# A minibinder against an EthD domain-containing protein

The target is an EthD domain-containing protein from Rachicladosporium, and the binder is a minibinder of 80 residues.

Target sequence: MTNLELKDPKVSAPNSSSDGKIGQGLLKRRAGTSHEAFRQYYIEHHGPVALPWCFAMNVKYYAQIHKPLRWANDAVREKYSQTTDLEQWDAVAKMLFPINFDFAEWFASSSVGKRYFQDVILPDERRFLLSNAMEHLQGVDAGSVVGDRVVLIADGKAAVDFQQWEKLFDATE

Starting design, the first reference: MGIVHIPLYDAEGRNVFQMEFNQETKKYEIYYTDALEMFYIAGLSKKEYREKAVEILKKVLERNRENLEKFGVDVDEILS

Folding the sequences together gives this model.
Amino acid sequence: MTNLELKDPKVSAPNSSSDGKIGQGLLKRRAGTSHEAFRQYYIEHHGPVALPWCFAMNVKYYAQIHKPLRWANDAVREKYSQTTDLEQWDAVAKMLFPINFDFAEWFASSSVGKRYFQDVILPDERRFLLSNAMEHLQGVDAGSVVGDRVVLIADGKAAVDFQQWEKLFDATE
Amino acid sequence: MGIVHIPLYDAEGRNVFQMEFNQETKKYEIYYTDALEMFYIAGLSKKEYREKAVEILKKVLERNRENLEKFGVDVDEILS
Repeated sequence: MTNLELKDPKVSAPNSSSDGKIGQGLLKRRAGTSHEAFRQYYIEHHGPVALPWCFAMNVKYYAQIHKPLRWANDAVREKYSQTTDLEQWDAVAKMLFPINFDFAEWFASSSVGKRYFQDVILPDERRFLLSNAMEHLQGVDAGSVVGDRVVLIADGKAAVDFQQWEKLFDATE
Repeated sequence: MGIVHIPLYDAEGRNVFQMEFNQETKKYEIYYTDALEMFYIAGLSKKEYREKAVEILKKVLERNRENLEKFGVDVDEILS
């Protein structure tokens, strides 16, 4: 008998925002960049770059969590610390998706979303992240990491100006 | 205590699965990630992506065997 039971992506529904599910991942900066340069670029440039894509997925909350990073409590630290050294990571991306959101289906069916990711998001990630988009990412449980929080979408509304990227996204057909 | 989170990477360095492994009971749970969805299964029906994800998982388990066995995971049991 196989013990293989493959489960859907591990995301946590927030308590008071059970209308959605949180995706959360650790990010690692591109070699040769300072932490200060990474933080500035991620907040001031890449954050706004990502907003039209997030809105297309109906993301209601988007935050970045910056250094210094800590595990949220002893139980979390015990679970992760044998395989994950937070000192080697630079930030967390945290997004609240609709509870029924199916990323694989959305990404496959959204030509604009796919093209914007390929032509805009991925190239921009390569400017400040370790490698291509996914080699610098490790998924972690929602609420598992605390740090200096910067909010870019709150309650479905942009907390930063992203007008030029909104125009670019709308022109991406 | 006793549960270890083990990230699993494909040959391209993508974090495609996450394992939660109980070192005391030897029970495990395996989850796929947004990266698996984005790069491997987007556009497949639910039946097709389940089969594809299992196919990829088997390759990833073999790739990560040495590290998994270090934590006490019996990879042959999972693959059997």

Structures and outcomes alike are computed, not measured: the effect of each sequence change is inferred from how a structure prediction model scores the interface.

1. What happens when a proline in the binder's first strand becomes a polar glutamine, P7Q? The change is predicted to be strongly damaging, so the reference stays as it is. In the reference, P7 packs against the target's T83 and Q138. With Q7 the model no longer settles on a firm placement, so there are no new contacts to read. Perhaps the compact, nonpolar proline suits this spot better than a longer polar chain.

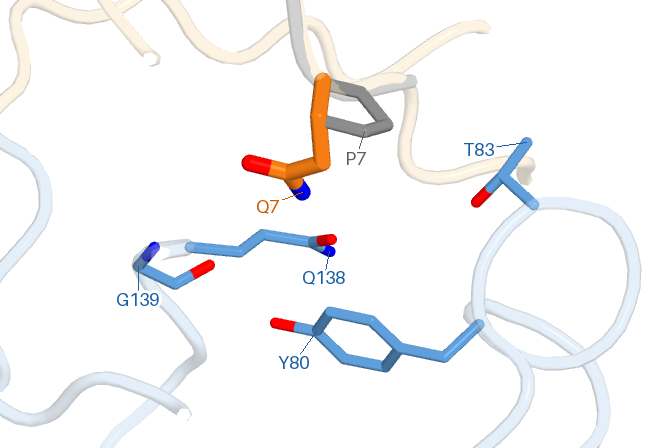
Close-up of P7Q laid onto the earlier pose, old side chain gray, new one orange, and the target's Y80, T83, Q138 and G139 blue. These views use one predicted model apiece and draw its polar contacts as dashes; only those that persist from model to model count as bonds in the text.

2. Can an acid be shortened in strand 3 while an aromatic residue in helix 2 becomes a lysine, E29D + F71K? Predicted binding is far weaker, and neither change is kept. E29 forms a salt bridge with the target's K7 and packs on it, while F71 lies against the target's Q82 and T83. D29 keeps the negative charge, whereas K71 gives up an aromatic surface, which may matter more. The pair was tried together, though, so the blame can't be divided.

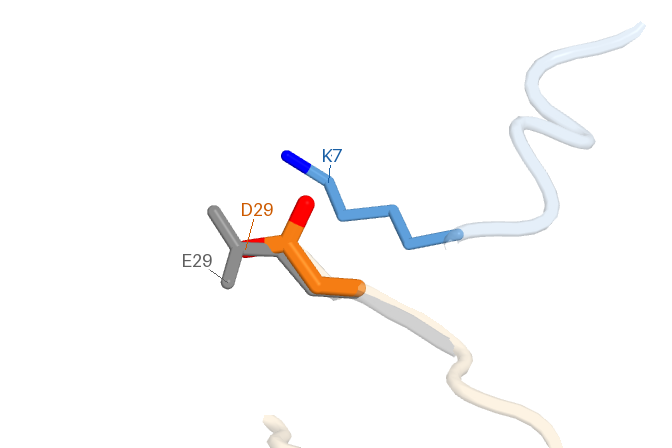
Close-up of E29D laid onto the earlier pose, with the target's K7.

3. How much depends on two residues at the edge of the contact, one in helix 2 and one in helix 3, changed as K46A + I78Q? A great deal, it seems: the design is expected to be much worse, and the reference is unchanged. Yet K46 only grazes the target's D102, and I78 only grazes the target's L4. Contacts this thin don't explain so large a loss, and the design doesn't show which change causes it.

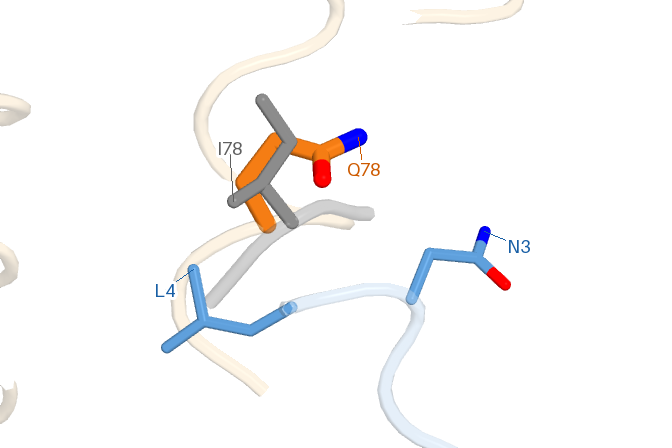
Close-up of I78Q laid onto the earlier pose, with the target's N3 and L4.

4. Would more positive charge help on strands 1 and 3, as H5R + Y32K? Together these changes are predicted to be severely damaging, and both are dropped. H5 packs on the target's K79 and Y80, and its backbone hydrogen-bonds with K79 and T83. Y32 packs on the target's L6, K7, D8 and P9, with a hydrogen bond to D8 and backbone pairing with K7. A likely reason is that both new side chains bring positive charge close to target lysines, but the two effects can't be told apart.

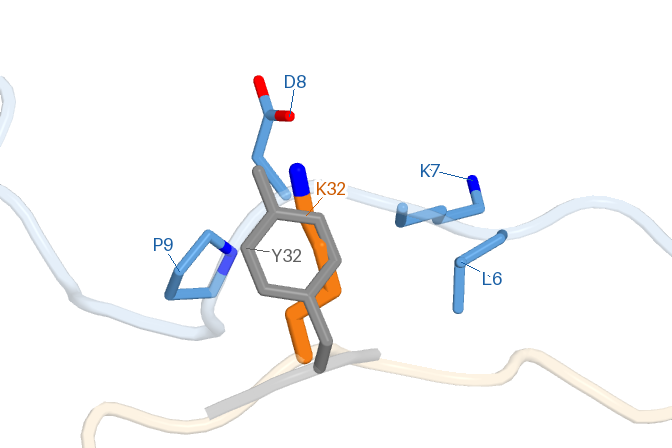
Close-up of Y32K laid onto the earlier pose, with the target's L6, K7, D8 and P9.

5. What of swapping one nonpolar residue for another at the first position, and placing a proline in the loop after helix 1, M1L + A42P? Predicted affinity falls sharply, and the reference carries on without them. M1 makes only slight contact with the target's E78, while A42 packs on the target's A104. Both replacements are nonpolar, so the contacts alone don't account for the result, nor do they say which change is at fault.

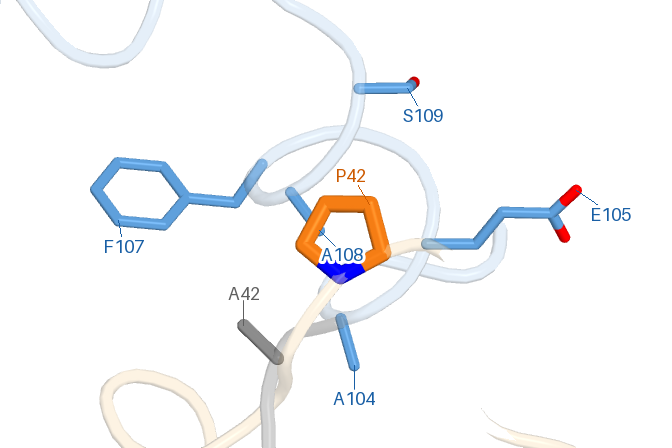
Close-up of A42P laid onto the earlier pose, with the target's A104, E105, F107, A108 and S109.

6. Can strand 1 trade a tyrosine for a smaller polar residue while helix 2 gains a slightly larger nonpolar one, Y9N + V54I? The combination is expected to hurt badly, and the reference holds. Y9 hydrogen-bonds to the target's Q138; V54 only brushes the target's L4 and L6. The shorter N9 may not reach Q138 as Y9 does, but with two changes made at once that remains a guess.

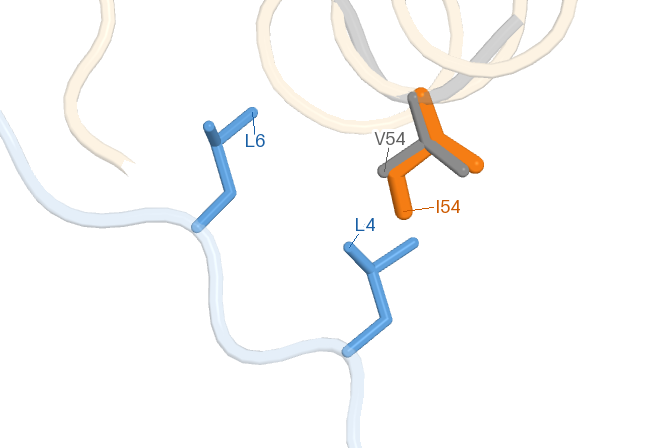
Close-up of V54I laid onto the earlier pose, with the target's L4 and L6.

7. What if the acid in strand 3 is reversed to a base, with a mild nonpolar swap in strand 1, I6L + E29K? The pair is predicted to be tolerated, with essentially no change, so the reference stays. L6 touches the target's T83 as lightly as I6 did. K29 loses the salt bridge with the target's K7, as expected between like charges. Elsewhere, the binder's D34 and E37 pick up salt bridges with the target's K10, which may offset that loss along with several lost packing contacts.

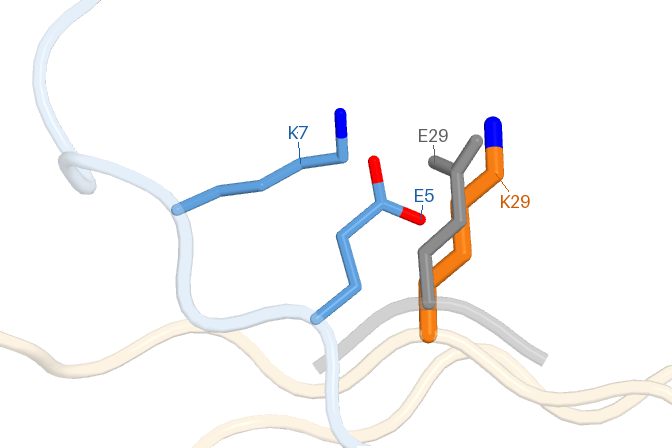
Close-up of E29K, with the target's E5 and K7.

8. Does one acid serve as well as another in helix 1, with a charge removed in helix 3, E37D + E77Q? Predicted binding is about level with the reference, which is kept. E37 packs on the target's F103 and A104; the shorter D37 keeps only A104. Residue 77 has no steady contact with the target before or after. The lost contact with F103 seems to cost little here.

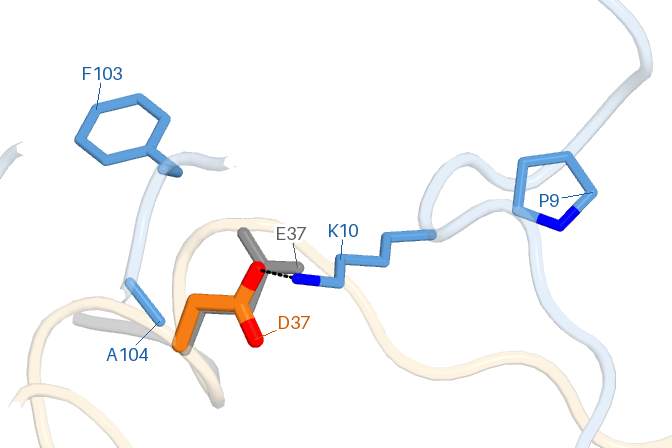
Close-up of E37D, with the target's P9, K10, F103 and A104.

9. Is arginine needed in the middle of helix 2, or will lysine do, R50K? The model sees hardly any difference, and R50 remains in the reference. R50 touches the target's L4 and L6 only lightly, and K50 has no steady contact at all. The binder's I30 also loses its packing on L6. Since the positive charge is kept and the original contact was weak, a small effect is reasonable.

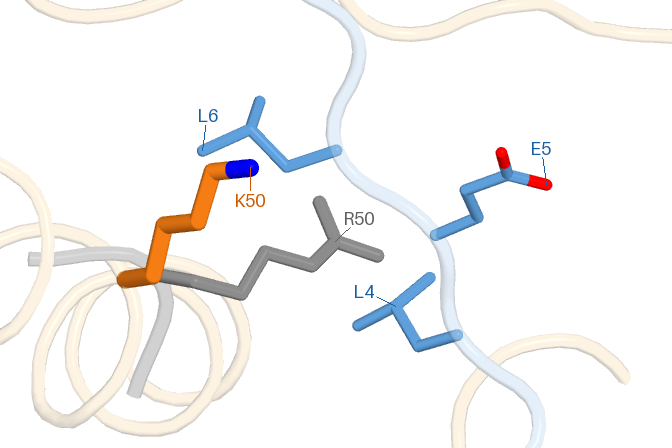
Close-up of R50K, with the target's L4, E5 and L6.

10. What does a long, charged side chain do in a loop that holds a glycine, G13K? This single change is predicted to be very damaging, and the glycine stays. G13 lies just beside the target's M134 and E135. On charge alone, a lysine near E135 might look attractive, so charge doesn't explain the loss. The added bulk could be the problem, though the contacts can't confirm it.

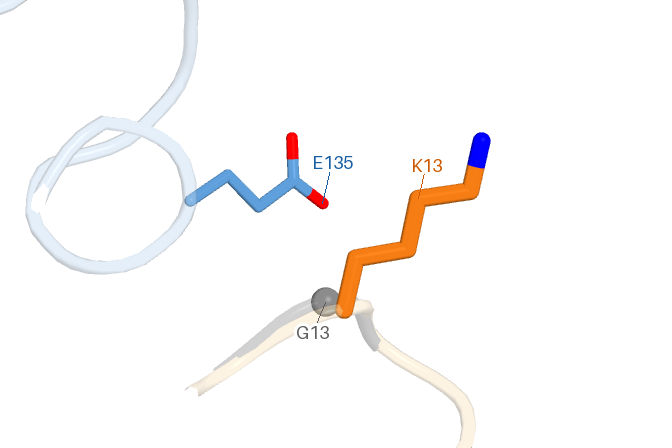
Close-up of G13K laid onto the earlier pose, with the target's E135.

11. Can helix 1 accept a polar residue in place of a methionine, M38Q? Predicted affinity drops steeply, and M38 is retained. It packs on three of the target's aromatic residues, F103, F107 and F117. Glutamine is similar in length but polar, so it probably suits these greasy surroundings poorly. As the only change in this design, it carries the whole predicted loss.

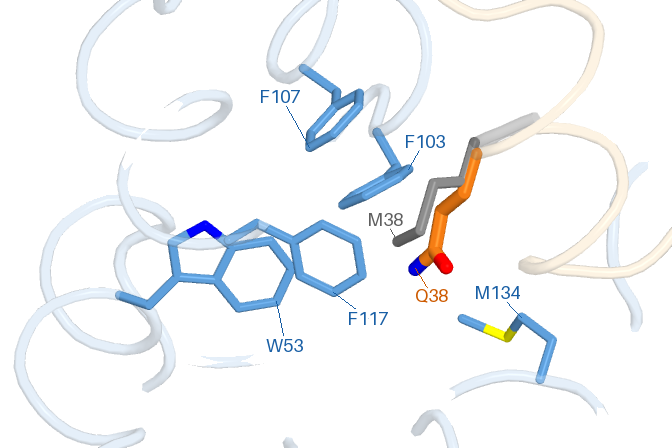
Close-up of M38Q laid onto the earlier pose, with the target's W53, F103, F107, F117 and M134.

12. Does a larger, aromatic residue fit near the start of strand 1, alongside a shorter acid in the next loop, I3F + E12D? The design is expected to be far worse, and the reference doesn't move. I3 packs on the target's K79, while E12 has no steady contact with the target. F3 may be too bulky for its place, but the two changes aren't separated.

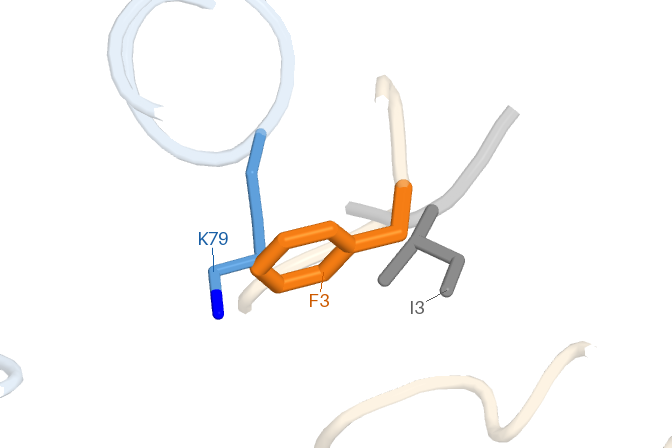
Close-up of I3F laid onto the earlier pose, with the target's K79.

13. How much is the aromatic ring worth in strand 3, if Y31T removes it? Little, by this prediction: the change is tolerated, without gain, and Y31 stays in the reference. Y31 packs on the target's K7 and K10, whereas the smaller T31 reaches only K7. The binder's V4 also loses its packing on the target's Q82. Contact with K10 at this position appears helpful at most, not essential.

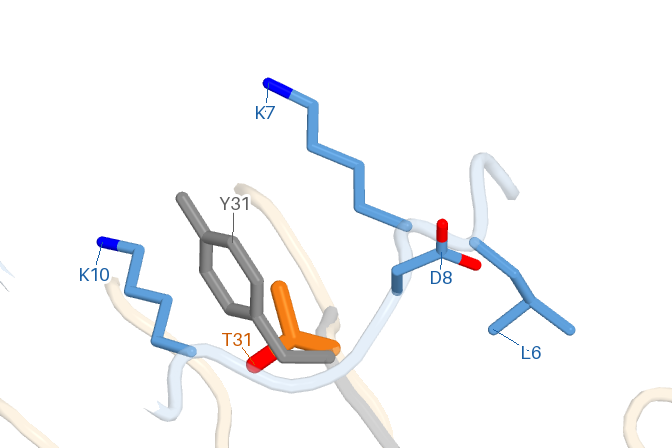
Close-up of Y31T, with the target's L6, K7, D8 and K10.

14. What can a positive charge do in helix 2, where a tyrosine has no steady contact with the target, Y49R? The change is predicted to be advantageous, and R49 joins the reference. It forms a salt bridge with the target's D102, a contact Y49 did not offer. That new pairing of opposite charges is the likeliest source of the gain, even though the binder's E37 now sits near D102 with the same charge.

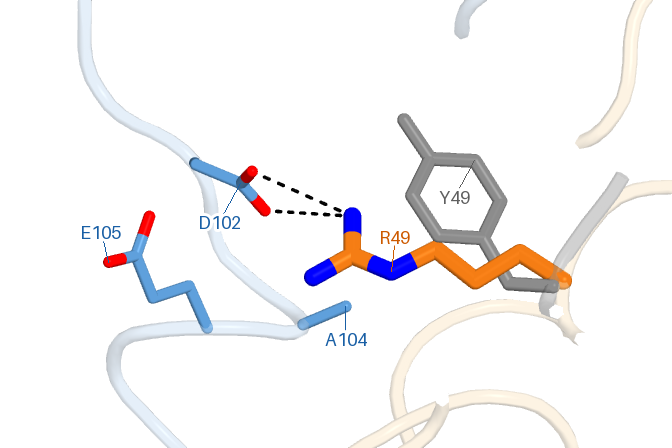
Close-up of Y49R, with the target's D102, A104 and E105.

15. Starting from the reference with R49, what follows from shortening an acid in strand 2 and turning an acid nonpolar in helix 1, E20D + D34I? Predicted binding is stronger again, and both changes are carried forward. D20 keeps the salt bridges with the target's K10 and K79, and is no longer close to the like-charged D141. I34 packs on the target's F103 and M134, which D34 barely reached. Nonpolar contact at 34 may well help, but the gain belongs to the pair.

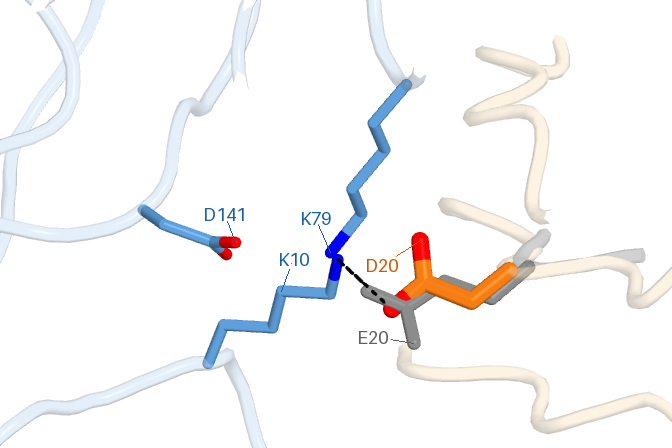
Close-up of E20D, with the target's K10, K79 and D141.

16. Can histidine stand in for phenylalanine in helix 1, F39H? The outcome is much the same as for the reference, so F39 is kept. F39 packs on the target's M134, and H39 only grazes it. The more polar ring seems to give up some contact, yet the model assigns that loss little weight.

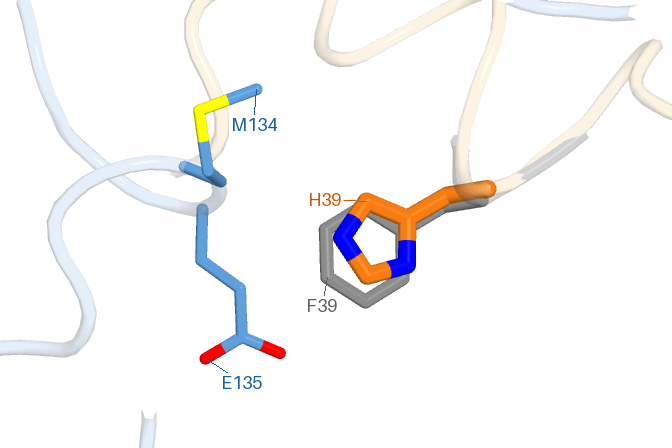
Close-up of F39H, with the target's M134 and E135.

The best design overall is therefore the start with Y49R, E20D and D34I, and it is predicted to bind far better than the start did.

Final design: MGIVHIPLYDAEGRNVFQMDFNQETKKYEIYYTIALEMFYIAGLSKKERREKAVEILKKVLERNRENLEKFGVDVDEILS

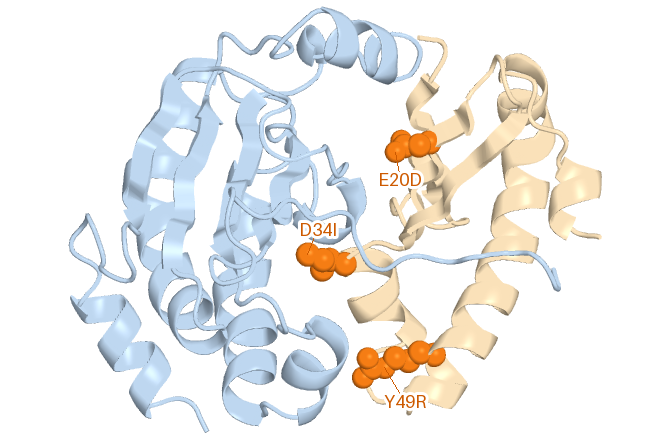
The whole final complex, target pale blue and binder pale orange, with the side chains that differ from the start as orange spheres.

What, then, does this target want from a binder? The predictions favor nonpolar side chains facing its F103, F107, F117 and M134. M38 is the clearest case, since glutamine alone there is damaging; I34 fits the same pattern, though it was only tested with E20D. Opposite charge also pays. R49 answers the target's D102, and an acid at 20 answers K10 and K79. Acid at 29 pairs with K7, but lysine there was tolerated alongside I6L, so that bridge looks replaceable.

Along the strands, the backbones of H5, I30 and Y32 hydrogen-bond with the target, and P7 and G13 are best left alone, since each single change tested there is damaging. Keeping I3, H5, Y9, Y32, A42 and F71 is prudent, although their changes were only tried in pairs. There is more freedom at 31, 39 and 50, where single swaps made little difference, and probably at 37, where a shorter acid was tolerated alongside E77Q. What to avoid is polarity against the aromatic patch, bulk at G13, and, more tentatively, extra positive charge beside the target's lysines.